# Designing a minibinder for a Streptomyces tellurium resistance protein

The binder covers two neighbouring surfaces on this Streptomyces tellurium resistance protein. One is a strand near the target's C-terminus, whose backbone is open to hydrogen bonding. The other is a patch of loops and strand segments, where prolines and alanines lie among charged side chains.

Target sequence: MTAAAPRVTLTGRGALQANLNWRPGSGADLNLCCLATFTDGTPKVVQALGEDFGSLTAWPYIRLDHDDRTGDSSDGETLRVSLDRRDLFRRLLFFVYVYEGAADFRRLGATVTVTAPGGRAVRILLDDSPPGTTACAVALATPEGEGLALRREVRWFPARPDKTPHEQIDDAYGFGVEWTRMSKPPRR

Starting binder: NDEEEEEAERAYERAEREFLAEFAAVRKARLEEKGGKLSDDDEEELARIKAEMYIRMNKKFYLTPKN

A model of the two together, with the target as the first chain:
Amino acid sequence: MTAAAPRVTLTGRGALQANLNWRPGSGADLNLCCLATFTDGTPKVVQALGEDFGSLTAWPYIRLDHDDRTGDSSDGETLRVSLDRRDLFRRLLFFVYVYEGAADFRRLGATVTVTAPGGRAVRILLDDSPPGTTACAVALATPEGEGLALRREVRWFPARPDKTPHEQIDDAYGFGVEWTRMSKPPRR
Amino acid sequence: NDEEEEEAERAYERAEREFLAEFAAVRKARLEEKGGKLSDDDEEELARIKAEMYIRMNKKFYLTPKN
């Protein structure tokens, strides 16, 4: 997907897969997240932190594979979304931020690949960030017909101590989430 | 629970103050080194330094929606 062709509808039964991958050996650790609102107004973030990994077979029907870093980041991170439950989703925003080991997305070759159950796939490159920009709103998904309409965003957010990636993205897209801050994440 | 959330917020406020002070010192040192004027390349490098510092601070915390 490009700025010139920024929209696709992905269909099928089962799970939509969003995979984030980046240059092996870069030393960077990136997080793939999904900020969602549901038709009942409930928000959720699916992320590799706390108890936010989600589930495909129970609410939120969005799941991040567990972060198993055994020495190779070439497989990246994968989110799965149940298209069978698209009736529950209002808006899904896929976003990425730097967890450690990089100061921006320049030279990481970061790519998000979204794959429908039938095998149709689209790729979104995250390689053109301003310096010191540590977060990207990648794509917005909304229910449409028999699937999800995916719109390329690729919107960059700077490092700020007063607003996290979550808050900046929430502000920009109007999700209206009331956030709770937690300390000492259990990751790794 | 409310106590853990309050402690996380206090810890974050302390970390934010430390971040601002540390980055202000880094920027001041660079400005002095460059004779009082920063080039576009200097500003880009400072932006990367700021991001690295923010990432270290932010690893200690995360956000999740209130229920």
């Amino acid at each position: 997907m490009t700025a010139a062709a920024p929209r696709v509808t992905l269909t099928g039964r089962g799970a939509l897969q969003a995979n984030l991958n980046w240059r092996p050996g870069s030393g960077a650790d990136l997080n793939l997240c999904c900020l969602a609102t549901f038709t009942d107004g409930t928000p959720k973030v699916v992320q590799a932190l706390g108890e936010d990994f989600g589930s495909l077979t129970a609410w939120p029907y969005i799941r991040l594979d567990h972060d198993d870093r055994t020495g190779d980041s070439s497989d990246g991170e994968t989110l799965r979304v149940s298209l069978d439950r698209r009736d529950l989703f209002r808006r899904l925003l896929f976003f990425v931020y730097v967890y450690e080991g990089a100061a921006d997305f320049r030279r990481l070759g970061a790519t998000v690949t979204v794959t429908a159950p039938g095998g149709r796939a689209v790729r979104i490159l995250l390689d053109d960030s301003p310096p010191g920009t540590t977060a990207c709103a990648v794509a917005l998904a909304t229910p449409e017909g028999e699937g999800l309409a995916l719109r390329r965003e690729v919107r960059w957010f700077p490092a700020r101590p007063d607003k996290t990636p979550h808050e900046q993205i929430d502000d920009a897209y109007g999700f209206g989430v009331e956030w709770t801050r937690m300390s000492k994440p259990p990751r790794r | 629970n409310d106590e853990e959330e309050e402690e996380a917020e206090r810890a974050y406020e302390r970390a934010e103050r430390e971040f601002l002070a540390e980055f202000a010192a880094v920027r001041k040192a660079r400005l002095e080194e460059k004779g009082g004027k920063l080039s576009d390349d200097d500003e880009e490098e400072l932006a990367r330094i700021k991001a690295e510092m923010y990432i270290r601070m932010n690893k200690k915390f995360y956000l999740t929606p209130k229920n």

The 67-residue binder lays two helices across the target, near Ala103, Pro131 and Pro161, and pairs a short strand with target residues 178 to 184. All structures here are predictions, and every outcome is computed from their interfaces rather than measured. Each round edits the parent sequence, meaning the best binder so far.

## Round 1

Problem: What follows from changing glutamate 44 to aspartate, arginine 48 to glutamate and leucine 63 to isoleucine?

Solution: The variant outperforms the start in silico and becomes the parent sequence. On the binder's second helix, Arg48 faces the like charge of target Arg106. Glu48 forms a salt bridge there instead, replacing the one that position 44 gives up. In the binder's strand, Ile63 still packs against target Thr164, His166, Glu167 and Trp179 but leaves Arg181. Relief of repulsion is a plausible cause, though no edit is isolated.

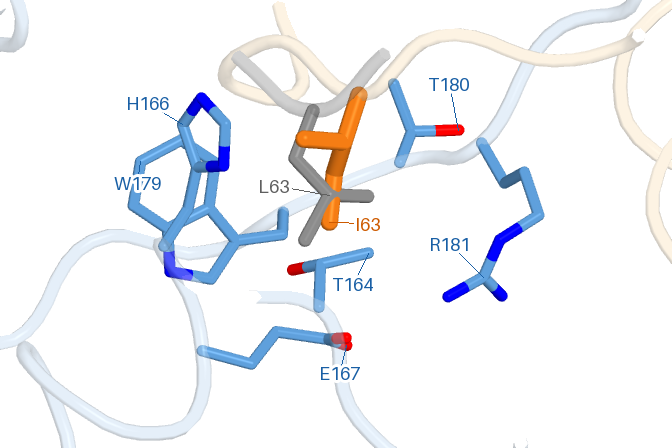
Leucine 63 (gray) to isoleucine (orange), with target residues including Thr164, His166 and Trp179 in blue. Here and below, any dashes link polar atoms that lie close in one sampled model; the text goes by what most predictions agree on, which may be fewer bonds.

## Round 2

Problem: How does the binder fare with glutamate 48 to glutamine, proline 65 to asparagine and lysine 66 to asparagine?

Solution: These edits are expected to hurt and are dropped. Neutral Gln48 loses the salt bridge to target Arg106. At the binder's tail, Asn65 gains a hydrogen bond to the backbone of target Val45, while Asn66 loses contact with target Thr180. The losses may outweigh the new bond.

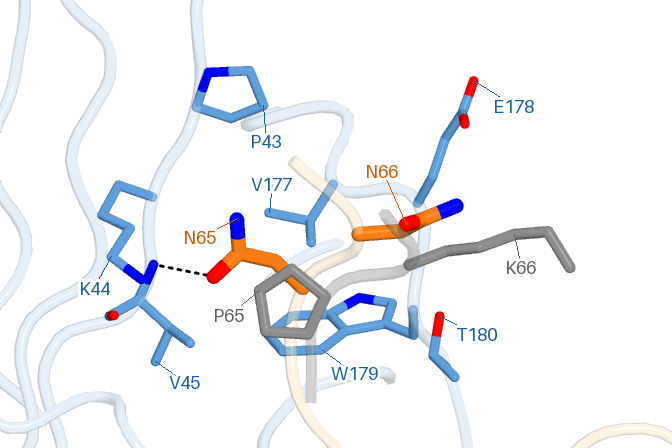
Proline 65 and lysine 66 to asparagine, beside target Val45, Glu178 and Thr180.

## Round 3

Problem: What about aspartate 44 to glutamine, glutamate 48 to leucine and lysine 66 to tyrosine?

Solution: The variant underperforms badly in silico, so the parent sequence stays. Gln44 and Tyr66 keep their predecessors' contacts, but Leu48 trades target Ala103 and the Arg106 salt bridge for Pro131. Removing both acids near that arginine is a likely cost.

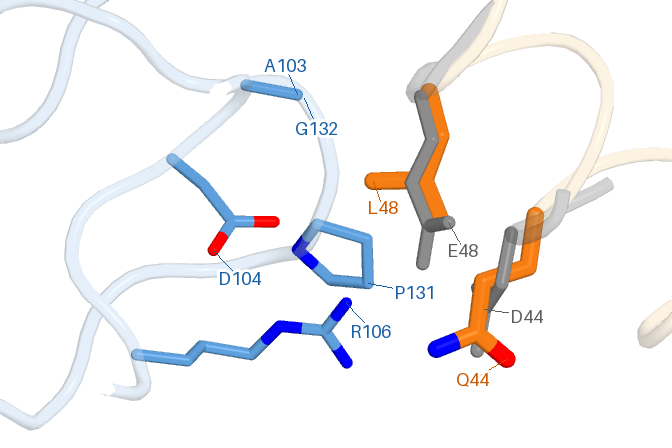
Glutamate 48 to leucine and aspartate 44 to glutamine, with target Ala103, Arg106 and Pro131.

## Round 4

Problem: Do alanine 8 to threonine, glutamate 9 to lysine and isoleucine 63 to glutamate help or hurt?

Solution: Together they are expected to hurt, and none is kept. On the first helix, Thr8 adds contact with target Arg181, but Lys9 loses its position's salt bridge to it. Glu63 forms its own bridge to that arginine, yet sits near the negative target Glu167, which may offset the gain.

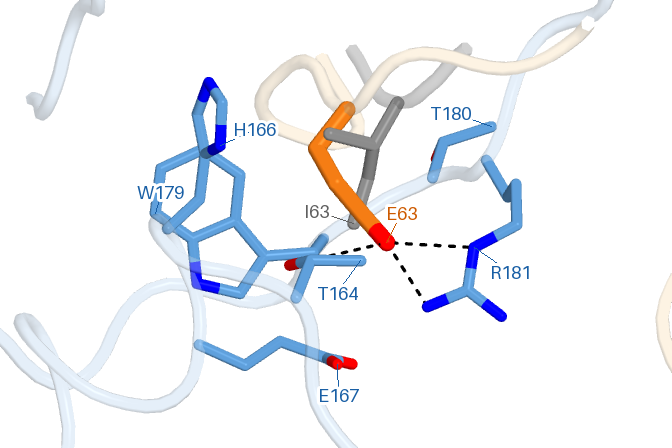
Isoleucine 63 to glutamate, among target Thr164, Glu167 and Arg181.

## Round 5

Problem: What happens with alanine 47 to glycine and isoleucine 55 to alanine?

Solution: In silico, this pair underperforms by a wide margin and is discarded. Both second-helix positions lose their hold, 47 on target Pro131 and 55 on target Val98 and Glu100. The smaller residues probably leave gaps, and glycine also tends to destabilize helices.

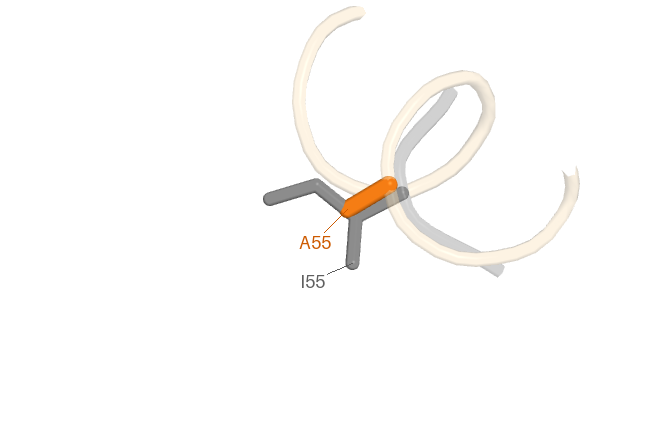
Isoleucine 55 to alanine, with the old binder superimposed on the new pose.

## Round 6

Problem: How do glutamate 5 to leucine, alanine 8 to serine and lysine 50 to glutamate change the prediction?

Solution: The variant underperforms in silico and is set aside. Leu5 shifts from target Met182 to Thr180, Ser8 adds hydrogen bonding to target Ser183, and position 50 loses a glancing contact with target Ala159. These small changes do not clearly explain the result.

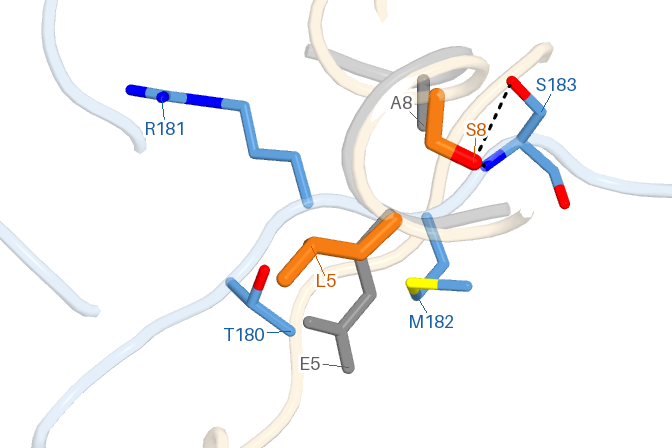
Alanine 8 to serine and glutamate 5 to leucine, along target Thr180 to Ser183.

## Round 7

Problem: What comes of glutamate 9 to tryptophan, aspartate 44 to leucine and alanine 47 to asparagine?

Solution: They are expected to hurt severely and are not kept. In the parent sequence, Glu9 pairs with target Arg181, while Asp44 and Ala47 rest on target Pro131. The variant cannot be placed reliably on the target, so its contacts offer no explanation.

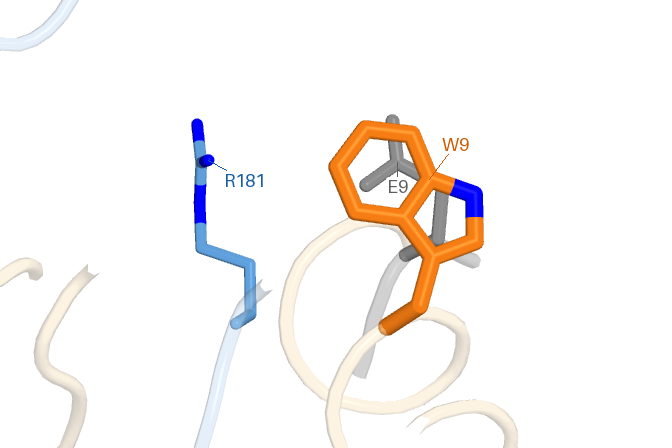
Glutamate 9 to tryptophan, shown with target Arg181.

## Round 8

Problem: Where do lysine 60 to isoleucine and isoleucine 63 to leucine leave the design?

Solution: It underperforms in silico, and the parent sequence stands. Ile60 preserves the backbone hydrogen bond with target Lys184, and Leu63 adds contact with target Arg181. Binder Tyr12 stops packing against target Pro161, but the edited sites themselves show no obvious cause.

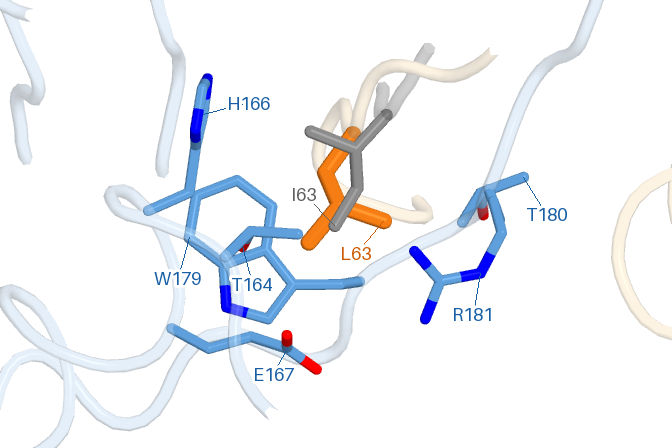
Isoleucine 63 to leucine, near target His166, Trp179 and Arg181.

## Round 9

Problem: What does isoleucine 55 to leucine do alone?

Solution: This edit is expected to help, and it joins the parent sequence. Either side chain packs against target Val98 and Glu100, so those contacts do not explain the gain. Leucine may fit more comfortably, and it generally favors helices more than isoleucine does. Binder Glu16 also no longer sits near the like charge of target Asp162.

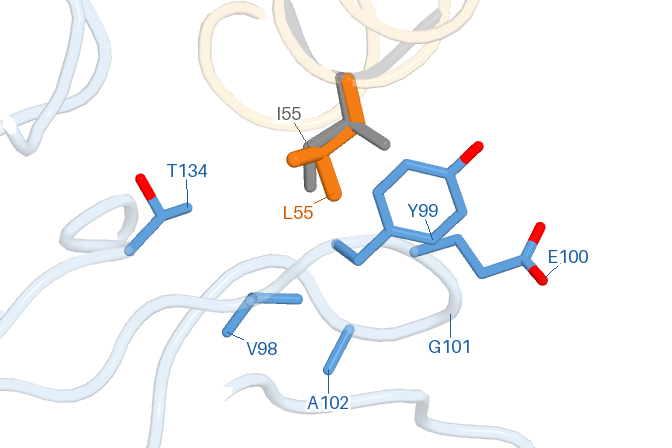
Isoleucine 55 to leucine, beside target Val98, Glu100 and Thr134.

## Round 10

Problem: What is the effect of aspartate 44 to glutamate, glutamate 48 to arginine and isoleucine 63 to leucine?

Solution: The variant greatly underperforms in silico and is rejected. It reverses round 1: Glu44 regains its salt bridge with target Arg106, but Arg48 again brings positive charge beside that residue. Leu63 swaps target His166 for Arg181. The round 1 combination is thus favored with either isoleucine or leucine at position 55.

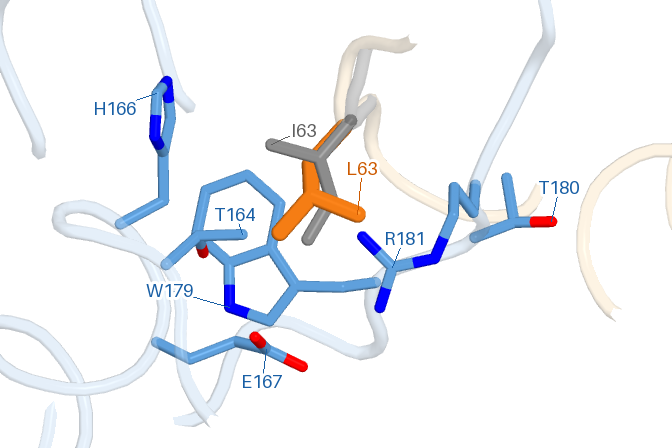
Isoleucine 63 to leucine, with target Thr164, His166 and Arg181.

## Round 11

Problem: How does the binder respond to phenylalanine 19 to methionine and glutamate 48 to aspartate?

Solution: The pair is expected to hurt substantially, and neither edit stays. Met19 lacks the ring's contact with target Pro161, and binder Tyr12 and Glu16 let go of that proline too. Asp48 keeps the charge but loses target Ala103 and Arg106. Its shorter reach may matter, although the lost proline contacts could equally be responsible.

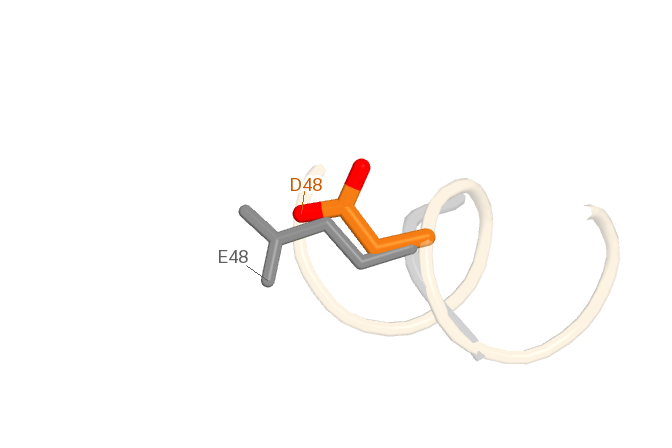
Glutamate 48 to aspartate, with the old binder overlaid on the new pose.

## Round 12

Problem: What results from tyrosine 12 to aspartate and lysine 60 to glutamate?

Solution: This design underperforms sharply in silico and is dropped. Tyr12 packs against target Pro161 and hydrogen-bonds to its backbone. Asp12 does neither, pairing with target Arg181 while binder Glu9 loses that partner. Glu60 retains the backbone bond to target Lys184, so the missing ring seems the likelier cause.

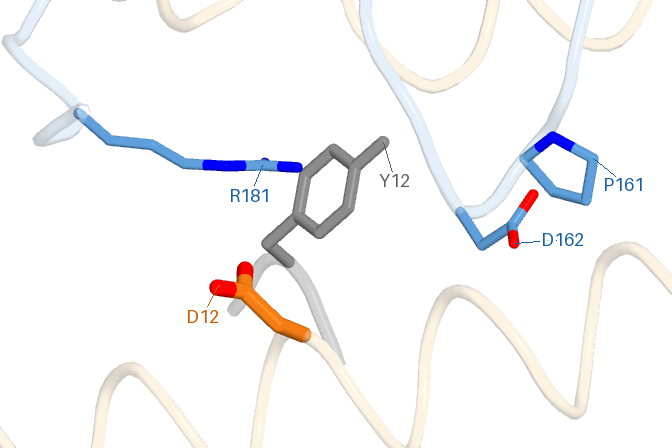
Tyrosine 12 to aspartate, near target Pro161, Asp162 and Arg181.

## Round 13

Problem: What about tyrosine 54 to valine and proline 65 to glutamine?

Solution: The variant outperforms the parent sequence in silico, and both edits carry forward. On the second helix, the smaller Val54 still touches target Ala159, Arg160 and Pro161. Pro65 only packs against target Val45 and Val177, whereas Gln65 hydrogen-bonds to the target backbone at Pro43 and Val45 and lies against Lys44 and Val177. These bonds may supply the gain, though neither edit is tested alone.

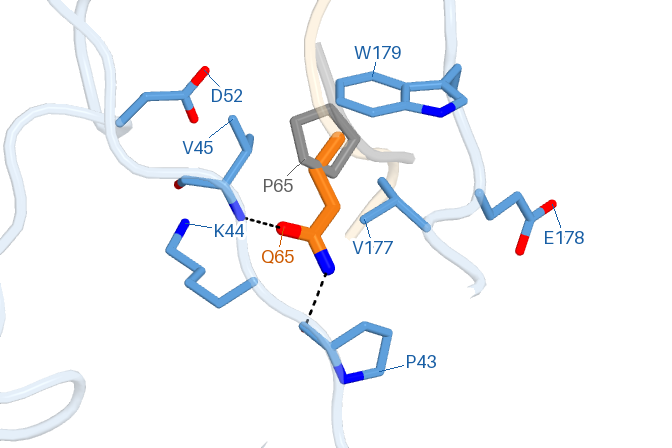
Proline 65 to glutamine, beside target Pro43, Lys44, Val45 and Val177.

## Round 14

Problem: How does glutamate 52 to tryptophan fare?

Solution: It roughly matches the parent sequence in silico and is not adopted. Glu52 only grazes target Ala103, while Trp52 spreads over target Gly101, Ala102 and Ala103. Losses elsewhere, including binder Lys59's contact with target Tyr99, may cancel the added packing.

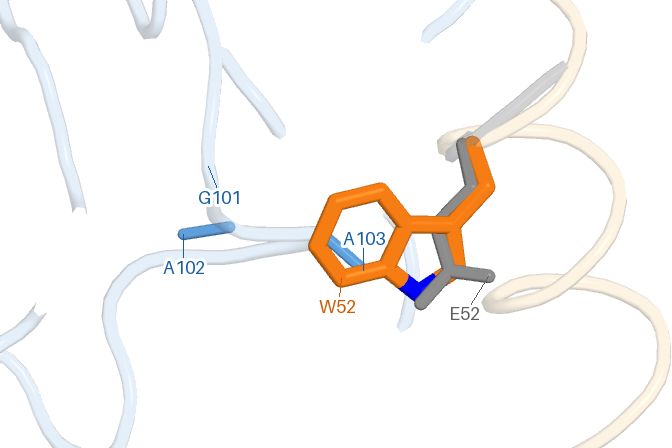
Glutamate 52 to tryptophan, with target Gly101, Ala102 and Ala103.

## Round 15

Problem: What follows from phenylalanine 61 to tyrosine, isoleucine 63 to glutamine and lysine 66 to leucine?

Solution: These edits are expected to hurt and are left out. Tyr61 adds a backbone hydrogen bond to target Lys184, Gln63 adds hydrogen bonds to target Thr164, Glu167 and Arg181, and Leu66 keeps the old contacts. One possibility is that the new bonds do not repay the cost of taking a polar side chain out of water at position 63.

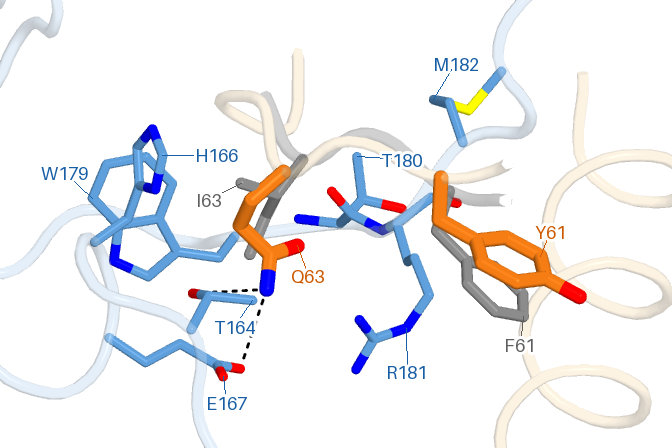
Isoleucine 63 to glutamine and phenylalanine 61 to tyrosine, with target Thr164, Glu167 and Arg181.

## What the predictions favor

The best design overall: NDEEEEEAERAYERAEREFLAEFAAVRKARLEEKGGKLSDDDEDELAEIKAEMVLRMNKKFYITQKN

It far outperforms the start in silico and has a confidently predicted interface. It carries Asp44, Glu48 and Ile63 from round 1, Leu55 from round 9, and Val54 and Gln65 from round 13.

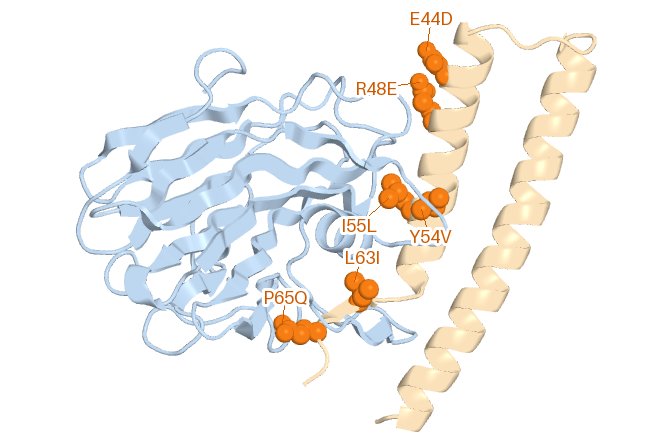
The final complex, with the target pale blue, the binder pale orange and side chains changed from the start as orange spheres.

The predictions favor a binder whose backbone at positions 60, 62, 64 and 66 pairs with target Lys184, Met182, Thr180 and Glu178. Side-chain preferences are less certain, since most edits come in groups. Along the strand, the favored choices are nonpolar isoleucine at 63, against target His166 and Trp179, and glutamine at 65, reaching the target backbone.

On the helices, the predictions favor aromatic Tyr12 and Phe19 at target Pro161, with valine sufficient at 54, and leucine at 55 against target Val98. Glutamates at 9 and 48 meet target Arg181 and Arg106. Designs fare worse in silico when they remove those glutamates or rings, shrink 47 and 55 together, or include a polar residue at 63. Extra hydrogen bonds or bulk alone do not ensure better predicted binding.